Target: Flavodoxin-like domain-containing protein from Clostridiales bacterium, with the sequence MKVIIVYYTFGGETRKEAKRLAAELGVGTTLYEVREKKERSVLGSLFKGCYQAMRRKSSDIRTVSVNLGDYDRIIIGAPIWAEHPAPAFNAIVDHLPAGKEVELYFCSGSSGSETSKQGTIEMIEKKGCKVVSYRDVLTGKGLVKEKRTF
Starting binder, a 78-residue minibinder and the first template: DKFLIRIFLTLYDTYPKFGDKFAVKALKKLAKKTGYTPEELKKIFYKELVKKYDVNSEEYKDLVEFLDKIVELVKKEQ

Here is the predicted structure of the unmutated complex.
Amino acid sequence: MKVIIVYYTFGGETRKEAKRLAAELGVGTTLYEVREKKERSVLGSLFKGCYQAMRRKSSDIRTVSVNLGDYDRIIIGAPIWAEHPAPAFNAIVDHLPAGKEVELYFCSGSSGSETSKQGTIEMIEKKGCKVVSYRDVLTGKGLVKEKRTF
Amino acid sequence: DKFLIRIFLTLYDTYPKFGDKFAVKALKKLAKKTGYTPEELKKIFYKELVKKYDVNSEEYKDLVEFLDKIVELVKKEQ
Repeated sequence: MKVIIVYYTFGGETRKEAKRLAAELGVGTTLYEVREKKERSVLGSLFKGCYQAMRRKSSDIRTVSVNLGDYDRIIIGAPIWAEHPAPAFNAIVDHLPAGKEVELYFCSGSSGSETSKQGTIEMIEKKGCKVVSYRDVLTGKGLVKEKRTF
Repeated sequence: DKFLIRIFLTLYDTYPKFGDKFAVKALKKLAKKTGYTPEELKKIFYKELVKKYDVNSEEYKDLVEFLDKIVELVKKEQ
């Protein structure tokens, strides 16, 4: 069984969760960090990034050197901006092959992703995939909490 | 105003990582972009927070505390 955790991170929290999960899953888990071609400033993420996230726009990402079709389990992680996954998440979804089961986790301080959850699931279903796990990882006040939908 | 409150919530989510100076810069930029004063933004955010959160919740209290702090810091800088 080949497992990949593919994620975008801006402040490091999504990477931290990816590393924690990879350690839990053990040997043979691939970690792949997606990066945008142009690095965002913090203010840029707050304004332009939030607008793009709310509009479900895909950001321009660097070449993805892995083929997601090679993996039996695909776990996707991203931060939440303006109650929506960051734009790089949408770019990751654009790379999904059909016929895959997808597991999701989203990092935020406290806001979570409830408002956008159904739309995000629908995006993945339109790619011919099925969301089989959905978590909000809440890192506010220095405490990490998990809110699992399924 | 949904965009404004969502920017504020995102700012709250990120400020522990990037600090008070970042939050002050962000609020100043928002004031400039909207034409509102920091005090006017504070009133708008209170109104939106009451719609979204139980005023007795810890989440609401934390958000208001953050808002009050950052608005006061903006006022002290100029």

Structures and outcomes alike are computed here, not measured, so experiments on real binding could tell a different story.

## Trial 1: F3Y

What happens when F3, near the start of the binder's helix 1, becomes tyrosine, which is the same ring with a hydroxyl added?

Prediction: F3Y leaves predicted affinity about where it was, so the template stays unchanged. In the template, F3 rests against Y51 and M54 on one of the target's helices. Y3 touches the same two residues, and its hydroxyl finds no hydrogen bond on the target. The likely reason for the tie is that the aromatic ring does the work in both versions.

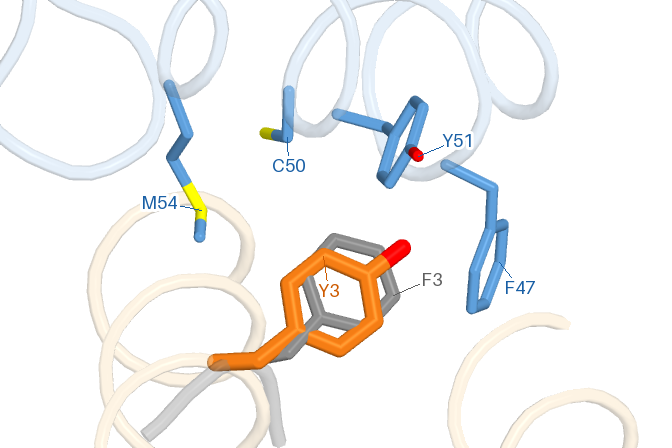
F3Y beside target residues F47, C50, Y51 and M54, with the old side chain in gray, the new one in orange and the target in blue. Here and below, any dashes link polar atoms that lie close in one sampled model; the text goes by what most predictions agree on, which may be fewer bonds.

## Trial 2: K52L

K52 sits on the binder's helix 3. What if its long, positively charged side chain is swapped for leucine, which is greasy and uncharged?

Prediction: K52L is expected to hurt, and the template is kept. K52 forms a salt bridge with the target's E83, a negatively charged loop residue. L52 cannot form one, and the model shows it making no lasting contact with the target at all. The loss of that charge pairing probably accounts for the drop.

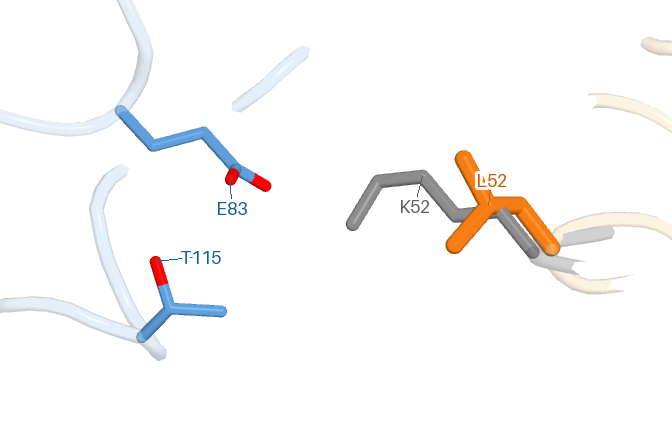
K52L beside target residues E83 and T115.

## Trial 3: D13V

D13 lies in the middle of helix 1. Can valine, small and nonpolar, stand in for this charged aspartate?

Prediction: D13V is far inferior by the score, and the template does not change. D13 reaches a target loop, where its side chain hydrogen-bonds to the backbone of G109 and S110 and to the side chains of S110 and S111. For the valine version the model settles on no reliable binding arrangement, so there are no new contacts to read. A plausible reason is that valine's side chain cannot hydrogen-bond, which leaves this polar loop without a partner.

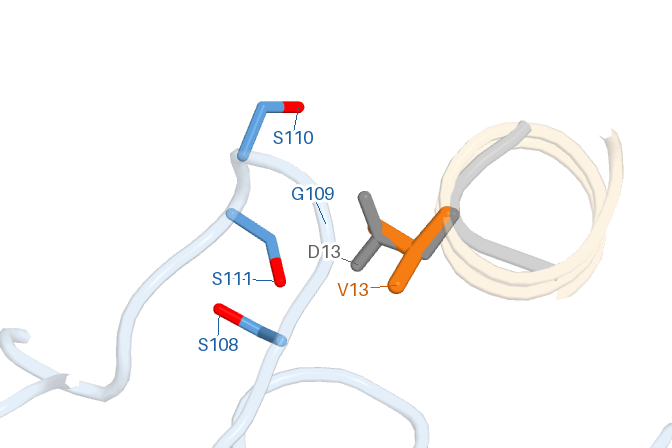
D13V, laid onto the earlier design's pose, beside target residues S108, G109, S110 and S111.

## Trial 4: D13H

What about histidine at the same position, a side chain that can hydrogen-bond but lacks aspartate's negative charge?

Prediction: predicted affinity decreases with D13H, and the template carries on as before. H13 keeps a good deal of the old network. It touches G109, S110 and S111 of the target, and hydrogen-bonds to the backbone of S110 and S111 and to the side chain of S110. What goes missing is the bond to the backbone of G109 and the one to the side chain of S111. One inference is that this loop prefers a compact, negatively charged partner to a bulkier ring.

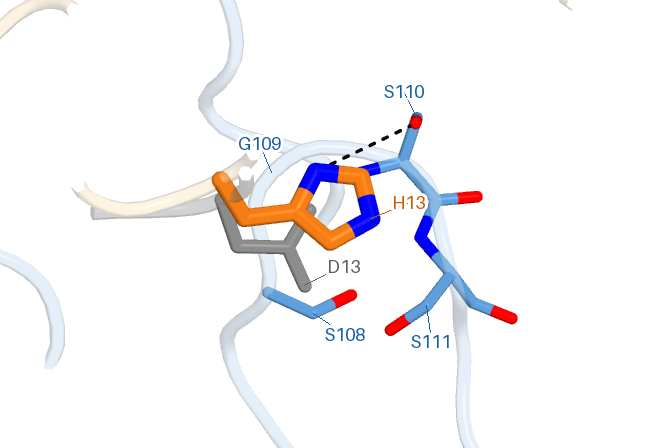
D13H beside target residues S108, G109, S110 and S111.

## Trial 5: A26V

A26 is a small residue on the binder's helix 2, facing the target. Does a slightly larger nonpolar side chain, valine, do better there?

Prediction: A26V is inferior by the score, so alanine stays in the template. A26 only grazes the target's L43, L46 and F47. V26 makes a firmer contact with L46, and the binder's F22 gains a contact with L46 as well. More contact would normally look like a gain, so the contacts do not explain this result.

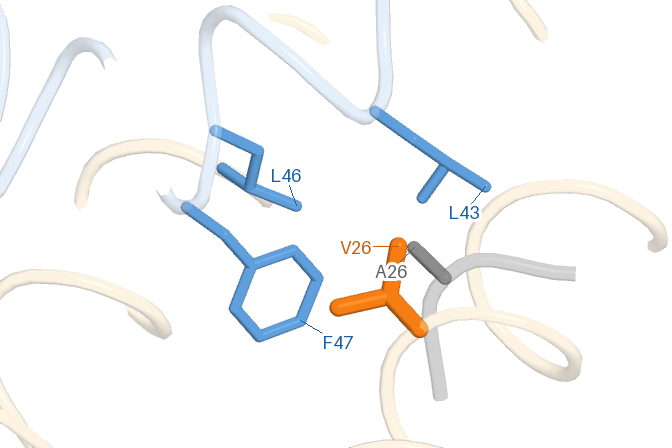
A26V beside target residues L43, L46 and F47.

## Trial 6: T10S/L30I

Two mutations arrive together. T10 on helix 1 becomes serine, losing a methyl group, and L30 on helix 2 becomes isoleucine, a reshaping at equal size. How does the pair fare?

Prediction: T10S/L30I is expected to hurt, and neither mutation is kept. T10 touches L46, C50 and W81 of the target and hydrogen-bonds to the backbone of A82. S10 keeps the hydrogen bond but drops all three of the other contacts. I30 rests on the target's F47 just as L30 does, and the binder's L9 picks up a contact with E83. The missing methyl group is a reasonable suspect, though the trial cannot separate the two changes.

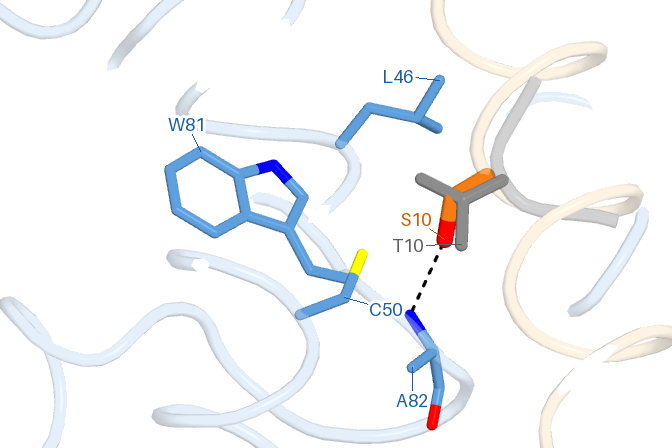
T10S beside target residues L46, C50, W81 and A82.

## Trial 7: T14F

T14 sits on helix 1, right after D13. What does a large aromatic side chain do in place of this small polar one?

Prediction: T14F is far superior by the score and becomes part of the new template. T14 has no lasting contact with the target. F14 reaches five target residues, namely F10, V42, S45, L46 and W81, and the binder's F22 now touches L46 too. The surroundings are mostly nonpolar and include two aromatic residues, so the gain probably comes from filling that space with a big greasy ring.

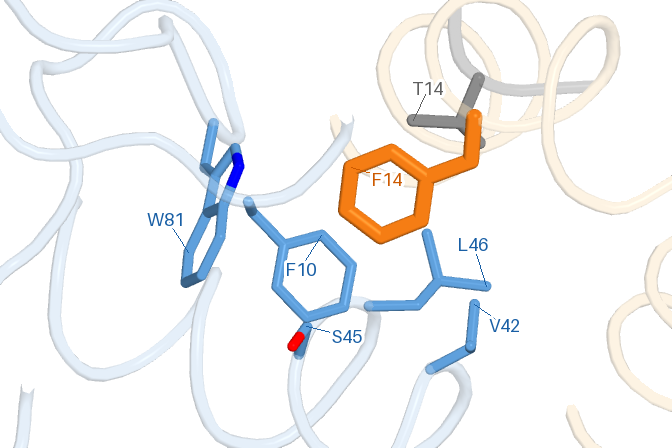
T14F beside target residues F10, V42, S45, L46 and W81.

## Trial 8: D13I

With F14 now next door, is there room for a nonpolar residue at position 13, this time isoleucine?

Prediction: predicted affinity decreases sharply with D13I, and the template keeps its aspartate. In this template, D13 touches the target's S108 and G109 and hydrogen-bonds to the backbone of G109. I13 touches G109 alone and makes no hydrogen bond. As with valine, the probable trouble is a side chain with no polar group facing a loop that offers polar ones.

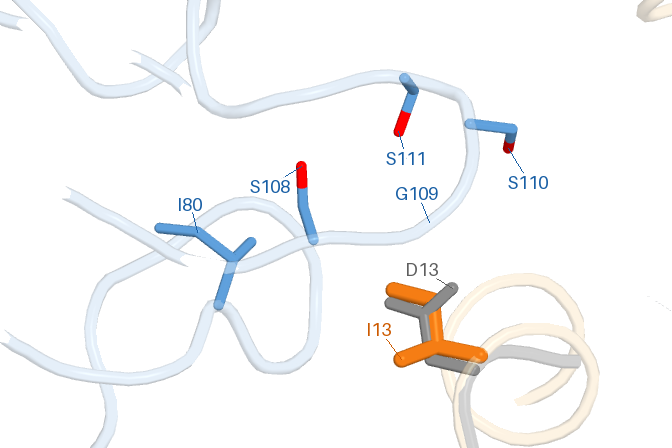
D13I beside target residues I80, S108, G109, S110 and S111.

## Trial 9: F22I/A26W

Here bulk moves between neighbors on helix 2: F22 shrinks to isoleucine while A26 grows to tryptophan. Is the exchange a fair one?

Prediction: F22I/A26W is inferior to the template, which stays in place. F22 touches V42, L43 and L46 of the target, while I22 keeps only V42 and L43. W26 makes firm contacts with L43, L46 and F47, where alanine merely grazed them. Elsewhere, the binder's D62 loses a packing contact with the target's K141. The large new contact at 26 does not make up for the rest, but the trial cannot say which mutation does the harm.

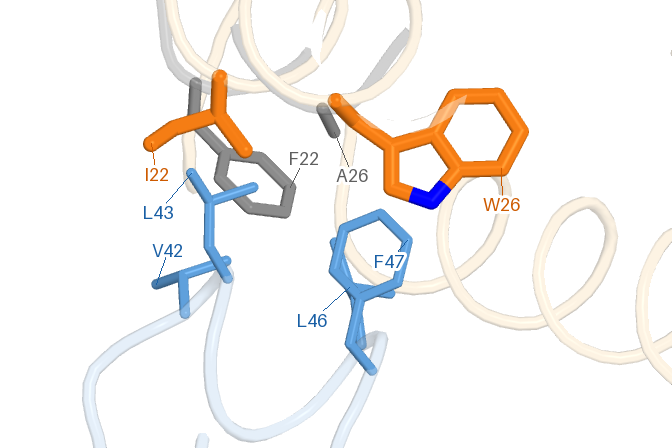
F22I/A26W beside target residues V42, L43, L46 and F47.

## Trial 10: L11M/F18Y

Two gentle mutations on helix 1 come as a pair: L11 to methionine, still nonpolar but more flexible, and F18 to tyrosine, a ring with a hydroxyl added. What do they do together?

Prediction: L11M/F18Y is expected to help, and both mutations enter the template. The contacts hardly move. M11 touches the target's L46 as L11 did, and Y18 rests against F10 and V42 as F18 did. The packing contact between the binder's D62 and the target's K141 disappears. Nothing in these contacts explains the gain, and the credit belongs to the pair, since neither mutation is tested alone.

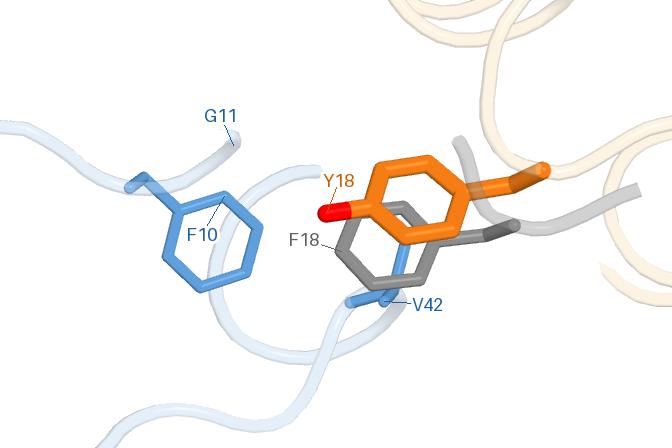
F18Y beside target residues F10, G11 and V42.

## Trial 11: F3Y

The template has changed since F3Y was first tried. Does tyrosine at position 3 behave differently now?

Prediction: F3Y again makes no real difference by the score, so the template keeps F3. Y3 touches the target's M54 but no longer Y51. Around it, the binder's L9 gains a contact with S111 and I7 loses one with F47. These small exchanges seem to balance out, and once more the added hydroxyl forms no hydrogen bond with the target.

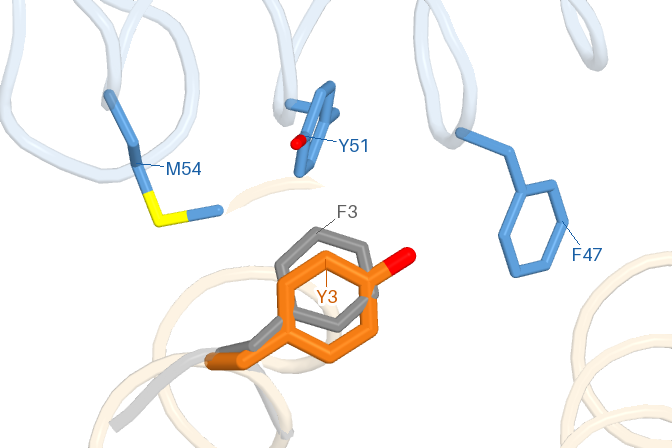
F3Y, tried on the newer template, beside target residues F47, Y51 and M54.

## Trial 12: R6V/F22L

R6 on helix 1 loses its positive charge to valine, and F22 on helix 2 loses its ring to leucine. Can the binder absorb both?

Prediction: R6V/F22L is expected to hurt badly, and the template is unchanged. R6 touches the target's M54, A82 and E83 and forms a salt bridge with E83. V6 still touches all three, but the salt bridge is gone. L22 keeps V42 and L43 and loses L46. The lost charge pairing is a likely contributor, although the missing ring at 22 may matter as well.

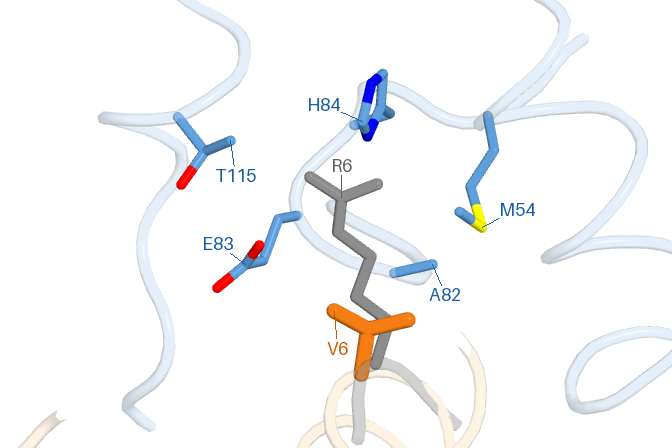
R6V beside target residues M54, A82, E83, H84 and T115.

## Trial 13: R6H/M11F

Now R6 becomes histidine, which can still hydrogen-bond, while M11 becomes phenylalanine, stiffer and aromatic. Is that a better compromise?

Prediction: the pair is far inferior by the score, and neither mutation is carried forward. H6 touches M54, A82 and E83 of the target, but has a hydrogen bond to E83 where arginine had a salt bridge. F11 only brushes L46, which M11 touched firmly. The binder's D13 gains a hydrogen bond to S110, evidently not enough to compensate. A weaker charge at 6 and a poorer fit at 11 could each be involved.

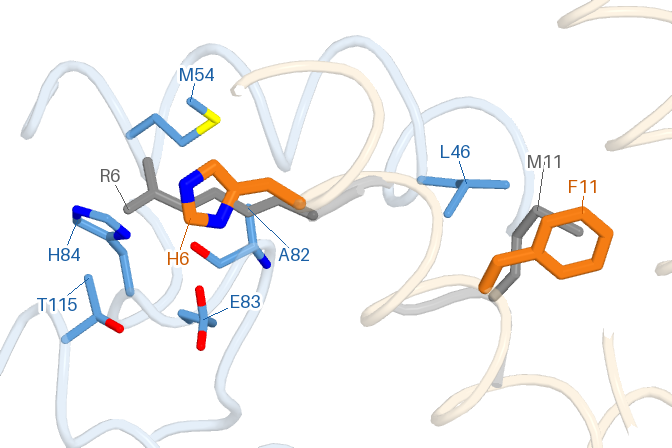
R6H/M11F beside target residues L46, M54, A82, E83, H84 and T115.

## Trial 14: R6K/A26S

Lysine keeps the positive charge at position 6, and serine keeps position 26 small while making it polar. Does this milder pair hold up?

Prediction: predicted affinity decreases with R6K/A26S, and the template stands. K6 touches A82 and E83 of the target but loses M54, and despite its charge it shows no salt bridge with E83. S26 grazes L43, L46 and F47 just as alanine did. Nearby, the binder's K25 gains a contact with L43 and I7 loses one with F47. Lysine's different size and shape may be why it replaces arginine poorly, but the serine cannot be cleared.

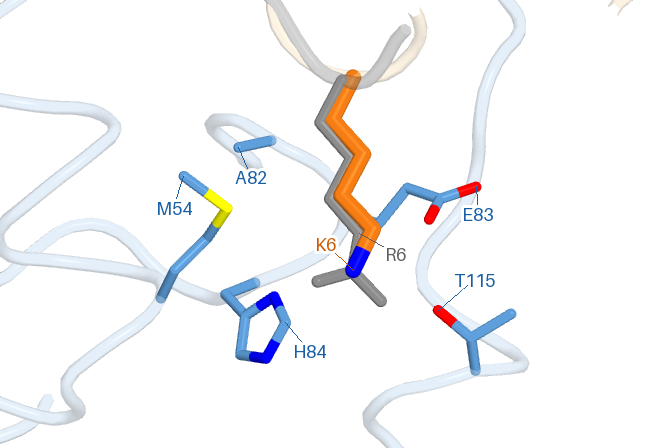
R6K beside target residues M54, A82, E83, H84 and T115.

## Trial 15: D13E/K25E

Glutamate at 13 keeps the negative charge on a longer side chain, while K25 on helix 2 flips from positive to negative. What does the pair do?

Prediction: D13E/K25E is inferior by the score, and the template keeps D13 and K25. On paper, E13 loses nothing. It touches S108 and G109 of the target, hydrogen-bonds to the backbone of G109, S110 and S111, and bonds to the side chain of S111. E25 grazes L43 as K25 did, and the binder's D62 regains a packing contact with K141. The contacts do not explain the drop, and the two mutations cannot be told apart.

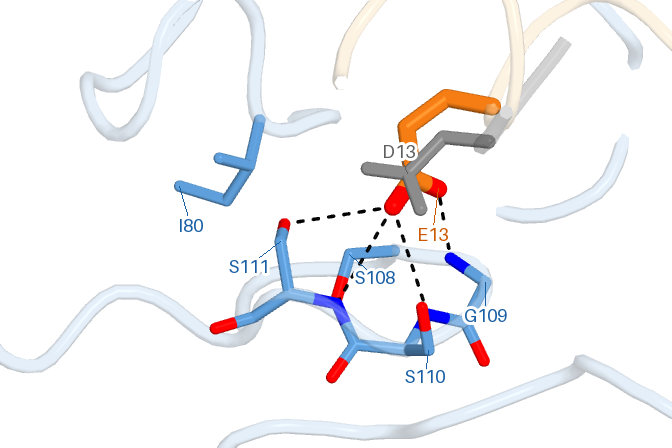
D13E beside target residues I80, S108, G109, S110 and S111.

## Trial 16: K29R

K29 sits on helix 2. Does it matter whether this positive charge is carried by lysine or by the larger arginine?

Prediction: K29R is level with the template, which therefore keeps its lysine. K29 lies against the target's F47, and R29 touches both F47 and L43. The binder's D13 gains a hydrogen bond to S110, while F14 loses its contact with F10. With the charge preserved and the contacts merely reshuffled, little change is a reasonable result.

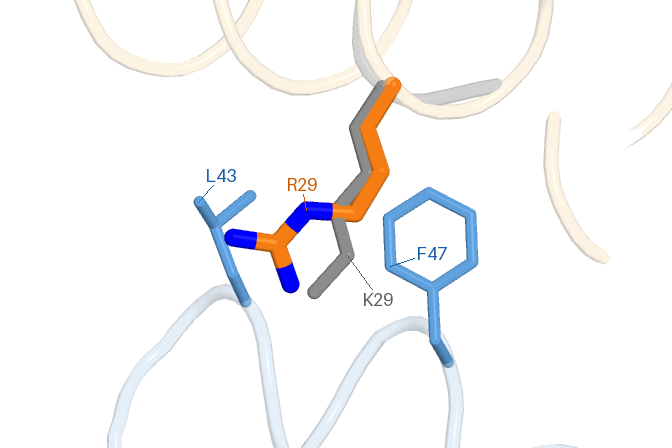
K29R beside target residues L43 and F47.

## Trial 17: K29F/K52N

Both mutations remove a positive charge: K29 becomes an aromatic phenylalanine, and K52 on helix 3 becomes asparagine, polar but neutral. Where does that leave the binder?

Prediction: K29F/K52N is expected to hurt, and neither mutation is adopted. F29 rests on the target's F47, as K29 did. N52 has no lasting contact with the target, so the salt bridge to E83 is lost. The binder's K33 also lets go of F47, and D62 loses its salt bridge with K141. The loss at 52 echoes K52L and is the likelier culprit, though the pairing leaves room for doubt about F29.

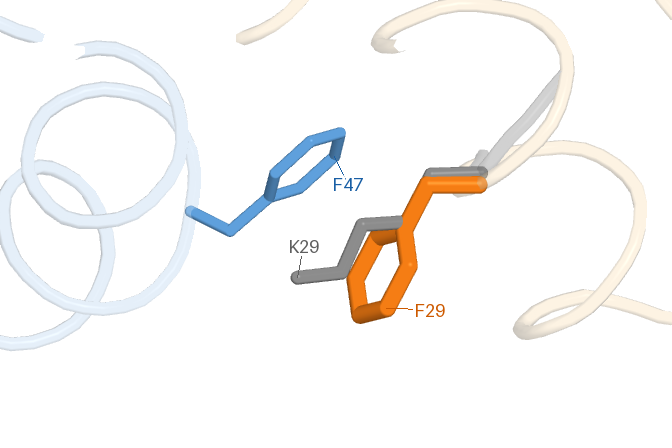
K29F beside target residue F47.

## The best design and what this target wants

The best design is the template from trial 10, which carries T14F, L11M and F18Y. It is predicted to be far superior to the starting binder.

Final sequence: DKFLIRIFLTMYDFYPKYGDKFAVKALKKLAKKTGYTPEELKKIFYKELVKKYDVNSEEYKDLVEFLDKIVELVKKEQ

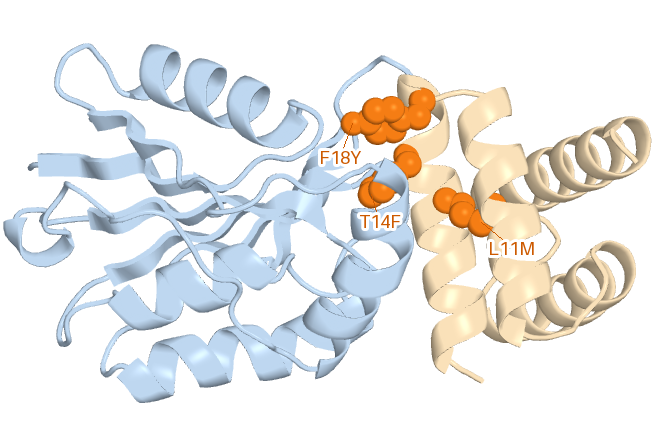
The whole final complex, with the target in pale blue, the binder in pale orange and the side chains that differ from the start as orange spheres.

The predictions favor a helix 1 that carries most of the interface. Its clearest lesson is position 14, where a large aromatic side chain settles among the target's F10, V42, S45, L46 and W81. Position 3 accepts either phenylalanine or tyrosine. Methionine at 11 and tyrosine at 18 are favored as a pair, with their separate shares unknown.

Position 13 wants aspartate. Valine and isoleucine there fare far worse, and histidine also loses ground. Glutamate, tested only alongside K25E, does no better, so a negative charge and hydrogen bonds may not be sufficient by themselves.

The target's E83 favors positive partners. K52 pairs with it, and both replacements, leucine alone and asparagine in a pair, lose that salt bridge and score worse. R6 pairs with it too. Valine, histidine and lysine at position 6 all lose the salt bridge and the ranking, though each came with a second mutation.

On helix 2, the advice is to keep F22, since isoleucine and leucine both lose contact with L46 in pairs that fare worse. Position 26 is best left as alanine: valine alone is inferior, and tryptophan and serine appear only in losing pairs. Position 29 takes lysine or arginine equally well. T10 is also worth keeping, with the caution that its serine version was tested together with L30I.

What to avoid, then, is a nonpolar side chain facing the loop at G109 to S111, the loss of positive charge near E83, and the assumption that more contact always means a better predicted binder.